The target is YunG, a protein from Gammaproteobacteria, and the sequence used may be just one domain of it: MKPSIDDVLKALQESWSLESTEEPENWTPSNPSRGQCGISSLIINDYFGGKLVLWKVFLRGEQVGFHYSNELPGGTPFDSTGDQFWESEELKEPSPFERPDKPPKNGAERYLNLSNLVRSKLENYRAEVKVST

The site spanned a helix near the N-terminus, a proline-containing loop, and a set of strands with an adjoining loop and short helix. The binder was a nanobody, numbered here sequentially along the chain, and it started as: EVQLVESGGGVVQPGGSLRLSCAASGFTSSFSKMYWYRQAAGIERELIASITGIDYANYADSVKGRFTISRDNSENTMYLQMNSLRAEDTGLYYCVKYPPFFSYKSNNPYVWGQGTLVTVSS

Co-folded model of the target and the binder:
């Protein structure tokens, strides 16, 4: 059964943690998407396909990092973690690209663990629908 | 078409209470983060509270302990309970929501309501 994008977004938000973030010192429960963009974009791509999108992150005019988001089939941009940024951070220069065939170079364990949690959440939502009568 | 509509503003005396509501419509996601901002005359907008799709809240120091943010995802509604109001809380209060779908043409994907006015005066 293919989940909706809203179901996958809900599952991501319920699964993000200190263990899944690449920025544990900046992560809080009230900003749970912080440091999650790389592995979350892979998981969106697992379910829906399309392309990945690479962004540059700027702080007061200086590039300080990169950000990942998605371009869904049909060209629609989607960013499950774009709310992570502080107001002083600015995203620039989006560049869509095809997902590489190889596993992620960094964060492969975090990706696998988050992916398993998302699958488990989606299975539970399905069970809840069957019981709601 | 996405829309946020605030309500519940009004005039109260210091020490009084108000409850603001924000109704969201047209969004494809019910679980994206939402915010309350306020703006007094001649001052930049101030982020005063935020709430995740799973109810984790954060507050500015200026309102912590007095204001409570909450949401009802099944109703697509967010609330702000404001207690112990002070004159400095006077301003236009905005509801803001992050949509995960956006346009490359916009540098600011966030959606803002029109605001609801809160006046605290004796």
């Amino acid at each position: 059964m293919k989940p909706s994008i809203d179901d996958v977004l809900k599952a991501l938000q319920e699964s993000w943690s200190l263990e899944s973030t690449e920025e544990p010192e900046n992560w809080t429960p009230s900003n749970p998407s912080r440091g999650q963009c790389g592995i979350s974009s892979l998981i969106i791509n697992d379910y829906f396909g399309g392309k990945l999108v690479l962004w540059k992150v700027f702080l007061r005019g200086e590039q300080v990092g990169f950000h990942y988001s998605n371009e869904l089939p049909g060209g629609t941009p989607f960013d499950s973690t774009g709310d992570q940024f502080w107001e002083s951070e600015e995203l620039k220069e989006p560049s869509p690209f095809e997902r590489p065939d190889k596993p992620p170079k960094n964060g492969a364990e975090r990706y696998l663990n988050l992916s398993n949690l998302v699958r488990s959440k989606l299975e539970n939502y399905r069970a809840e629908v069957k019981v709601s009568t | 078409e996405v829309q946020l509509v605030e309500s519940g503003g009004g005039v109260v005396q210091p020490g009084g209470s108000l409850r603001l509501s924000c109704a969201a419509s047209g969004f494809t996601s019910s679980f994206s983060k939402m915010y309350w901002y306020r703006q007094a005359a001649g001052i930049e907008r101030e982020l005063i509270a935020s709430i995740t799709g799973i109810d984790y809240a954060n507050y500015a120091d200026s309102v912590k302990g007095r204001f409570t943010i909450s949401r009802d995802n099944s109703e697509n509604t967010m609330y702000l309970q404001m207690n112990s109001l002070r004159a400095e809380d006077t301003g236009l209060y905005y509801c803001v929501k992050y949509p995960p779908f956006f346009s490359y043409k916009s540098n600011n994907p966030y959606v803002w309501g029109q605001g609801t006015l809160v006046t605290v005066s004796s």

In that design, CDR1 lay against the target helix carrying Asp6, Lys10 and Gln13, CDR2 met the loop from Pro29 to Pro32, and CDR3 covered Trp55 and much of the stretch from Thr76 to Asp83. All structures and binding effects were computed, not measured. Each variant was compared with the template, meaning the best design up to that point.

If you made Tyr98→Leu in the starting binder, predicted binding went down sharply. This CDR3 tyrosine had hydrogen-bonded to the backbone of target Asp79 and Gly82 while resting against Gly82 and Asp83. Leucine has neither the hydroxyl nor the flat ring, which may explain the loss, but the variant could not be placed reliably enough to read its contacts.

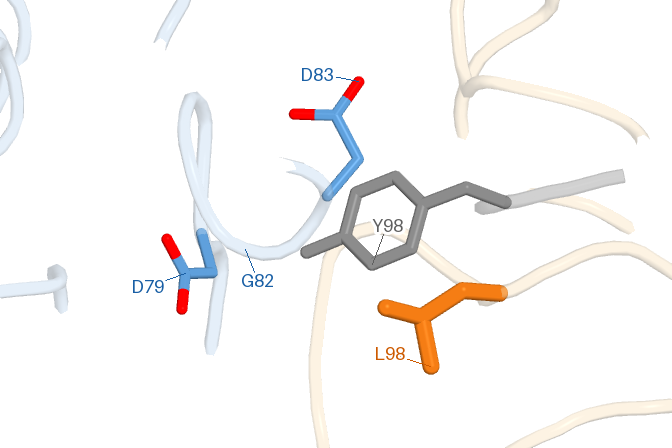
Tyr98→Leu near target Asp79, Gly82 and Asp83, with the old side chain gray, the new one orange and target residues blue. In every panel, a dashed line is a polar contact in that particular model; the description keeps to bonds found in a majority of the models.

The variant combining Tyr56→Ile and Pro109→Arg was predicted to associate more readily than the template. In CDR2, isoleucine kept the contact with target Pro29 and added Ser30. In CDR3, arginine formed a salt bridge with target Asp79, where proline had made no lasting contact. Binder Tyr98 meanwhile lost its hydrogen bonds. The charge pair is a tempting explanation, but neither substitution was tested alone. Both were carried forward.

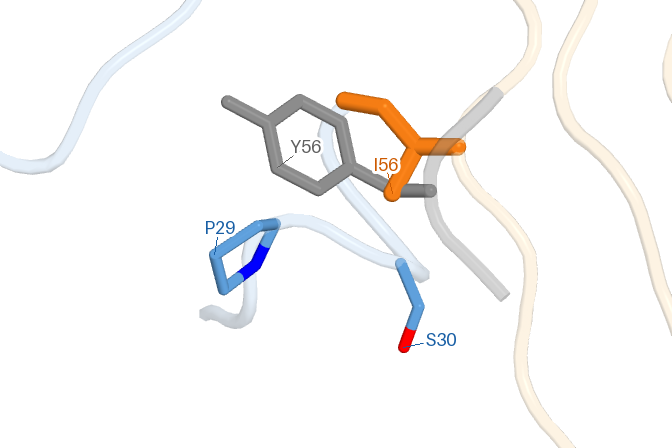
Tyr56→Ile beside target Pro29 and Ser30.

Next it was Phe31→Tyr, in CDR1, and modelled binding improved. Both rings lay against target Asp6 and Lys10, and the backbone hydrogen bond to Gln13 persisted, though contact with Leu9 was lost. Elsewhere, binder Tyr98 recovered its hydrogen bonds. The new hydroxyl had no evident partner, so the benefit may have been indirect. Tyr31 joined the template.

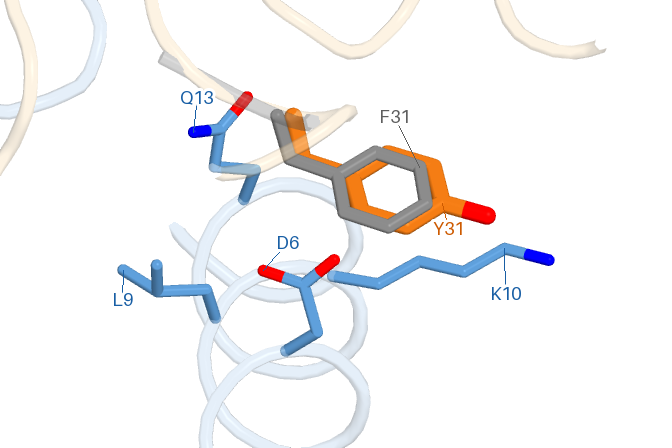
Phe31→Tyr with target Asp6, Leu9, Lys10 and Gln13.

Lys33→Asn appeared to impair predicted binding severely. This CDR1 lysine had hydrogen-bonded to the backbone of target Ser30 and leaned on Asp83, linking separate parts of the site. Asparagine is shorter and uncharged, so it plausibly could not do the same job, although no dependable model of the complex emerged.

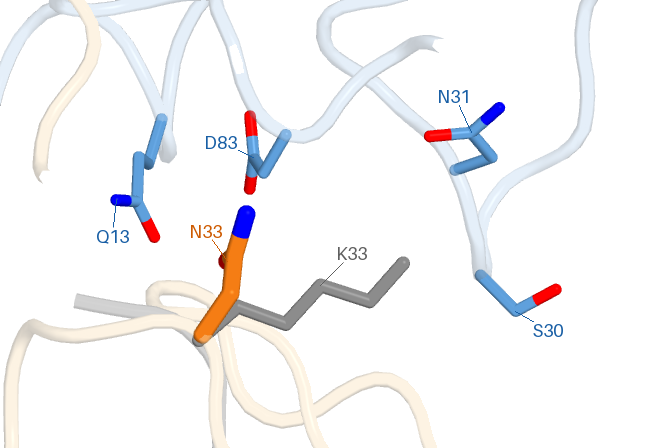
Lys33→Asn laid onto the earlier design's pose, near target Gln13, Ser30, Asn31 and Asp83.

With Phe102→Tyr, computed affinity stayed about where it was. The CDR3 ring still sat against target Trp55, Pro77, Phe78 and Asp79, and it gained a hydrogen bond to Ser69, while binder Phe101 lost touch with target Leu72. A new hydrogen bond often only repays the cost of taking a hydroxyl out of water, which may have happened here. The template kept Phe102.

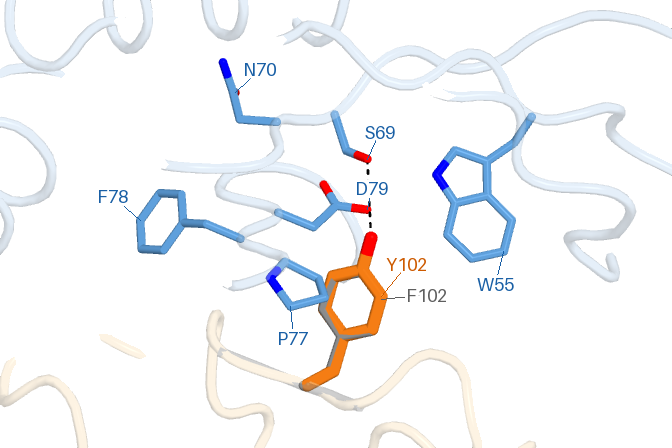
Phe102→Tyr among target Trp55, Ser69, Pro77, Phe78 and Asp79.

My read on Pro99→Leu, going by the prediction, was a probable gain in affinity. Neither residue made a persistent contact with the target, and binder Phe101 slipped away from target Leu72, so the contacts did not explain it. Removing a proline may have let CDR3 settle more comfortably. Leu99 was carried forward.

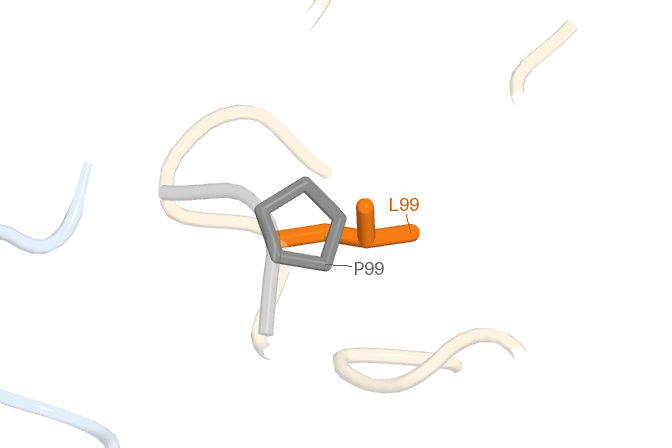
Pro99→Leu, with no target residue close enough to be drawn.

If you made Asn58→Asp in this new template, predicted binding stayed put. Both CDR2 side chains, nearly identical in shape, rested on target Ser30, and the added negative charge found no new partner. Asn58 was retained.

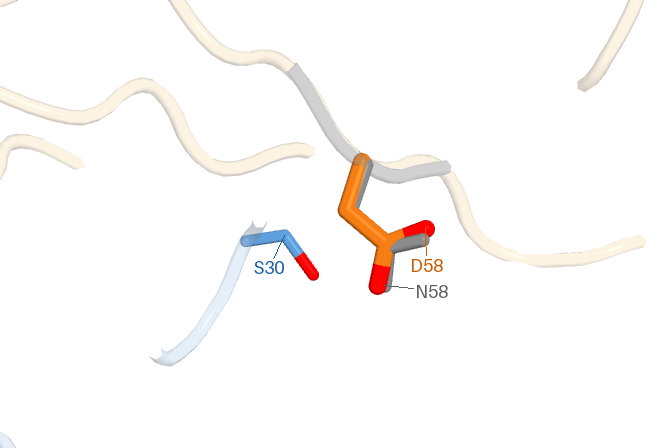
Asn58→Asp next to target Ser30.

The Ala57→Ser variant was expected to associate about as readily as the template. This CDR2 position only grazed target Ser30 with either residue, apparently leaving a hydroxyl little to do. The substitution was not kept.

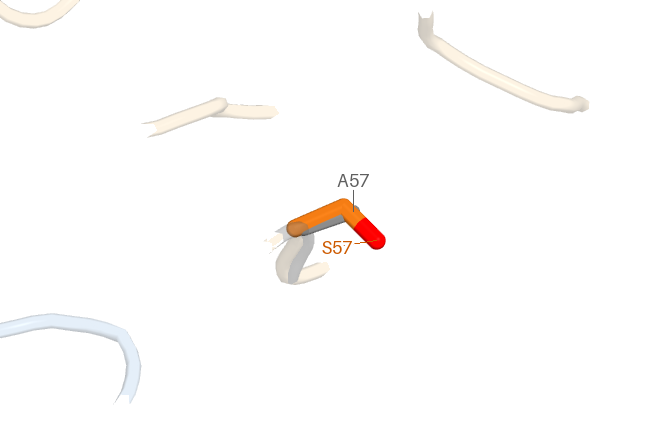
Ala57→Ser, with no target residue near enough to be shown.

Then it was Tyr98→Leu again, now on the updated template, and modelled binding worsened. Leucine touched target Asp83 but gave up the packing on Gly82 and the hydrogen bonds to the Asp79 and Gly82 backbone. Binder Lys33 and Tyr37 also lost their hydrogen bonds to target Ser30 and Glu87, respectively, and new contacts along the N-terminal helix evidently did not compensate. The penalty was milder than before, perhaps because the rest of the interface now gave more support.

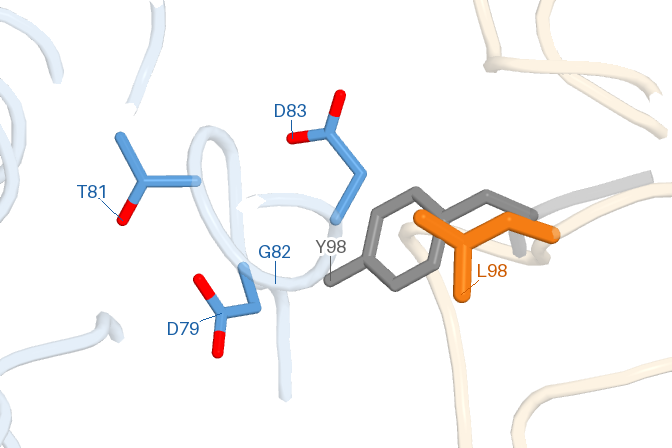
Tyr98→Leu with target Asp79, Thr81, Gly82 and Asp83.

Tyr31→Arg appeared to weaken binding in the prediction. The backbone hydrogen bond to target Gln13 survived, but packing against Asp6 disappeared and the arginine's positive charge ended up close to target Lys10. Binder Ser30 and Gly53 also lost backbone hydrogen bonds to that helix. Repulsion and the loss of the ring probably both contributed, and Tyr31 stayed.

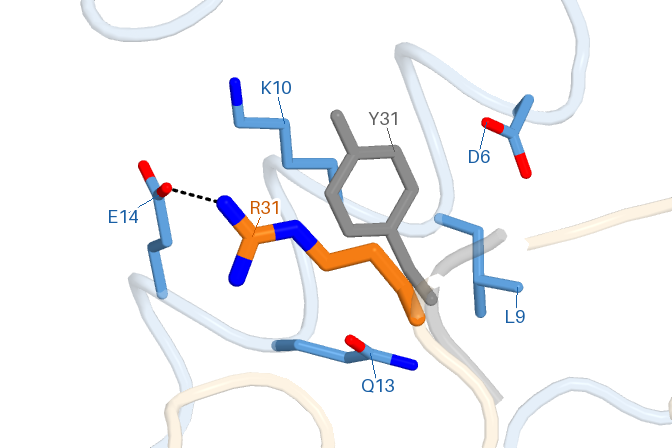
Tyr31→Arg alongside target Asp6, Leu9, Lys10, Gln13 and Glu14.

With Tyr31→Lys and Lys33→Gln together, predicted affinity fell. Binder Lys31 held the backbone hydrogen bond to target Gln13 but no longer lay against Asp6 or Lys10. Binder Gln33 preserved the bond to the backbone of target Ser30 while losing contact with Asp83. Each position thus kept its hydrogen bond and shed its packing, so the blame could not be assigned to either alone. Neither was adopted.

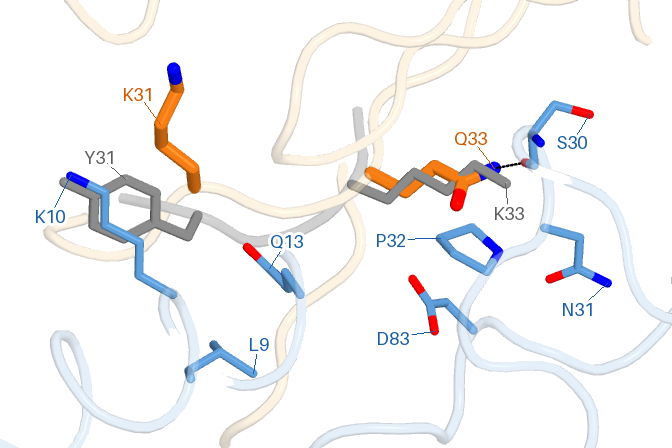
Tyr31→Lys and Lys33→Gln near target Lys10, Gln13, Ser30, Pro32 and Asp83.

My read on Tyr98→Lys was a large loss in computed affinity. Lysine still hydrogen-bonded to the backbone of target Gly82 and touched Asp83, but it lost the bond to Asp79 and the packing against Gly82. You might expect a positive charge to suit these aspartates, yet no salt bridge formed. I took this to mean that the spot depended more on the ring's fit than on charge.

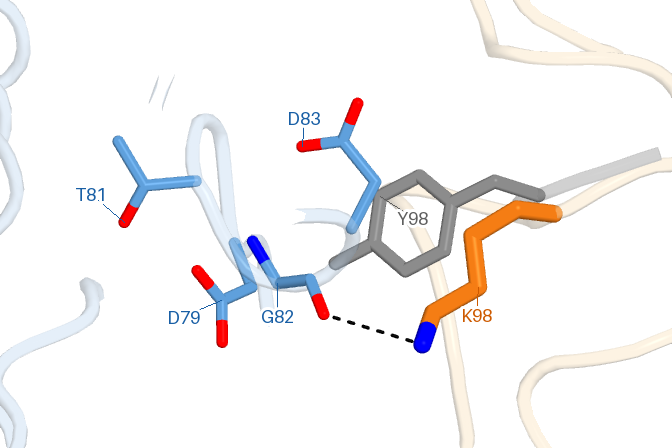
Tyr98→Lys beside target Asp79, Thr81, Gly82 and Asp83.

If you made Tyr104→Phe in CDR3, modelled binding hardly moved. The hydrogen bond to target Glu71 went with the hydroxyl, while the ring stayed on Trp55, Pro77 and Pro94 and picked up Val53. The framework bond from binder Tyr37 to target Glu87 was lost too. Nonpolar packing seemed to be the main job at position 104, and the template kept its tyrosine.

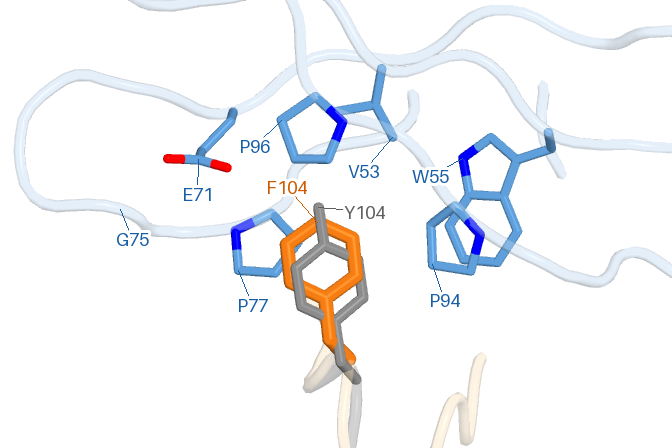
Tyr104→Phe among target Val53, Trp55, Glu71, Pro77 and Pro94.

The Phe102→Met variant was predicted to bind about as readily as the template. Methionine held on to target Trp55 and Asp79 but let go of Pro77 and Phe78. Nearby, binder Tyr104 gained contact with target Val53, and binder Arg109 lost its packing against Asp79. A flexible hydrophobic side chain could apparently stand in for the ring, though it was not carried forward.

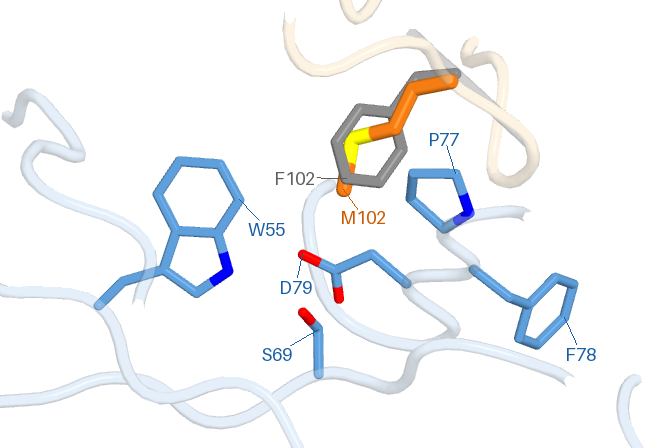
Phe102→Met with target Trp55, Ser69, Pro77, Phe78 and Asp79.

When it was the turn of Asn58→Tyr, computed binding held. Asparagine had rested against target Ser30, whereas tyrosine only brushed it. The extra bulk seemed to find nothing useful to cover, and the template was unchanged.

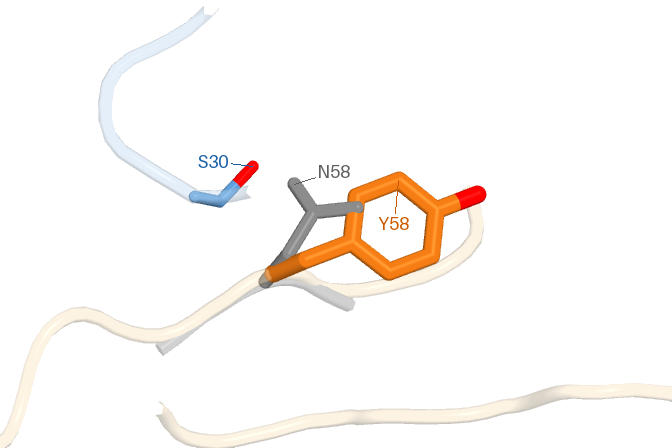
Asn58→Tyr next to target Ser30.

Asn58→Val together with Tyr98→Thr appeared to impair predicted binding. Valine maintained the contact with target Ser30. Threonine reached only target Asp83, losing the interactions with Asp79 and Gly82, and binder Tyr37 lost its bond to target Glu87. Given the earlier single substitutions, position 98 was the likelier cause, although this pair did not isolate it.

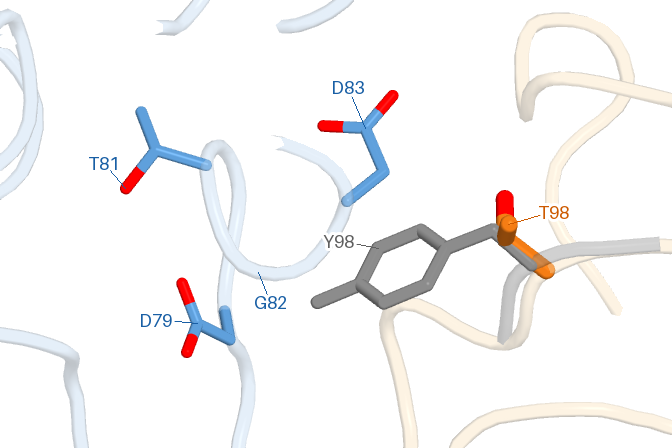
Tyr98→Thr near target Asp79, Thr81, Gly82 and Asp83.

The best design overall carried Phe31→Tyr, Tyr56→Ile, Pro99→Leu and Pro109→Arg. It had a confidently modelled interface and was predicted to bind far better than the start: EVQLVESGGGVVQPGGSLRLSCAASGFTSSYSKMYWYRQAAGIERELIASITGIDIANYADSVKGRFTISRDNSENTMYLQMNSLRAEDTGLYYCVKYLPFFSYKSNNRYVWGQGTLVTVSS

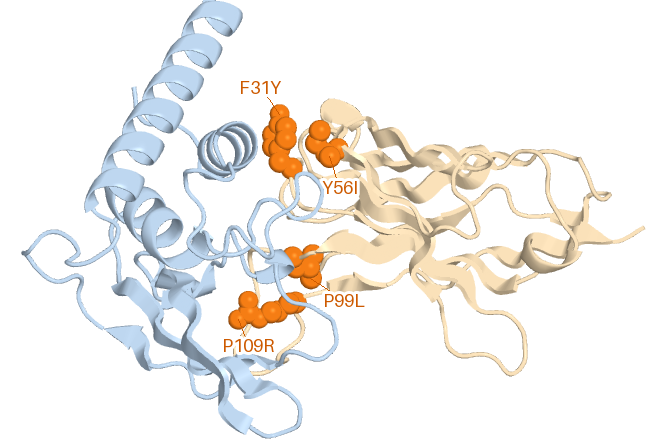
The whole final complex, with the target pale blue, the binder pale orange and side chains that differ from the start as orange spheres.

For a binder to this site, the predictions favored tyrosine at position 98, lying on target Gly82 and Asp83 and bonding to the nearby backbone. They also favored lysine at 33, spanning target Ser30 and Asp83, and an aromatic residue at 31, preferably tyrosine, against the N-terminal helix. Binder Ile56 on the proline-containing loop and Arg109 opposite target Asp79 were favored as a pair, and leucine beat proline at 99 without a steady contact of its own.

The surface around target Trp55, Pro77 and Phe78 was covered by hydrophobic CDR3 side chains, with some latitude: Phe, Tyr or Met served at binder position 102, and Tyr or Phe at 104. The substitutions tried alone at 57 and 58 made little difference. What the predictions advised against was shortening Lys33 to asparagine, putting a positive charge at 31 beside target Lys10, and trading Tyr98 for an aliphatic, small or positively charged residue, however inviting the neighboring aspartates looked.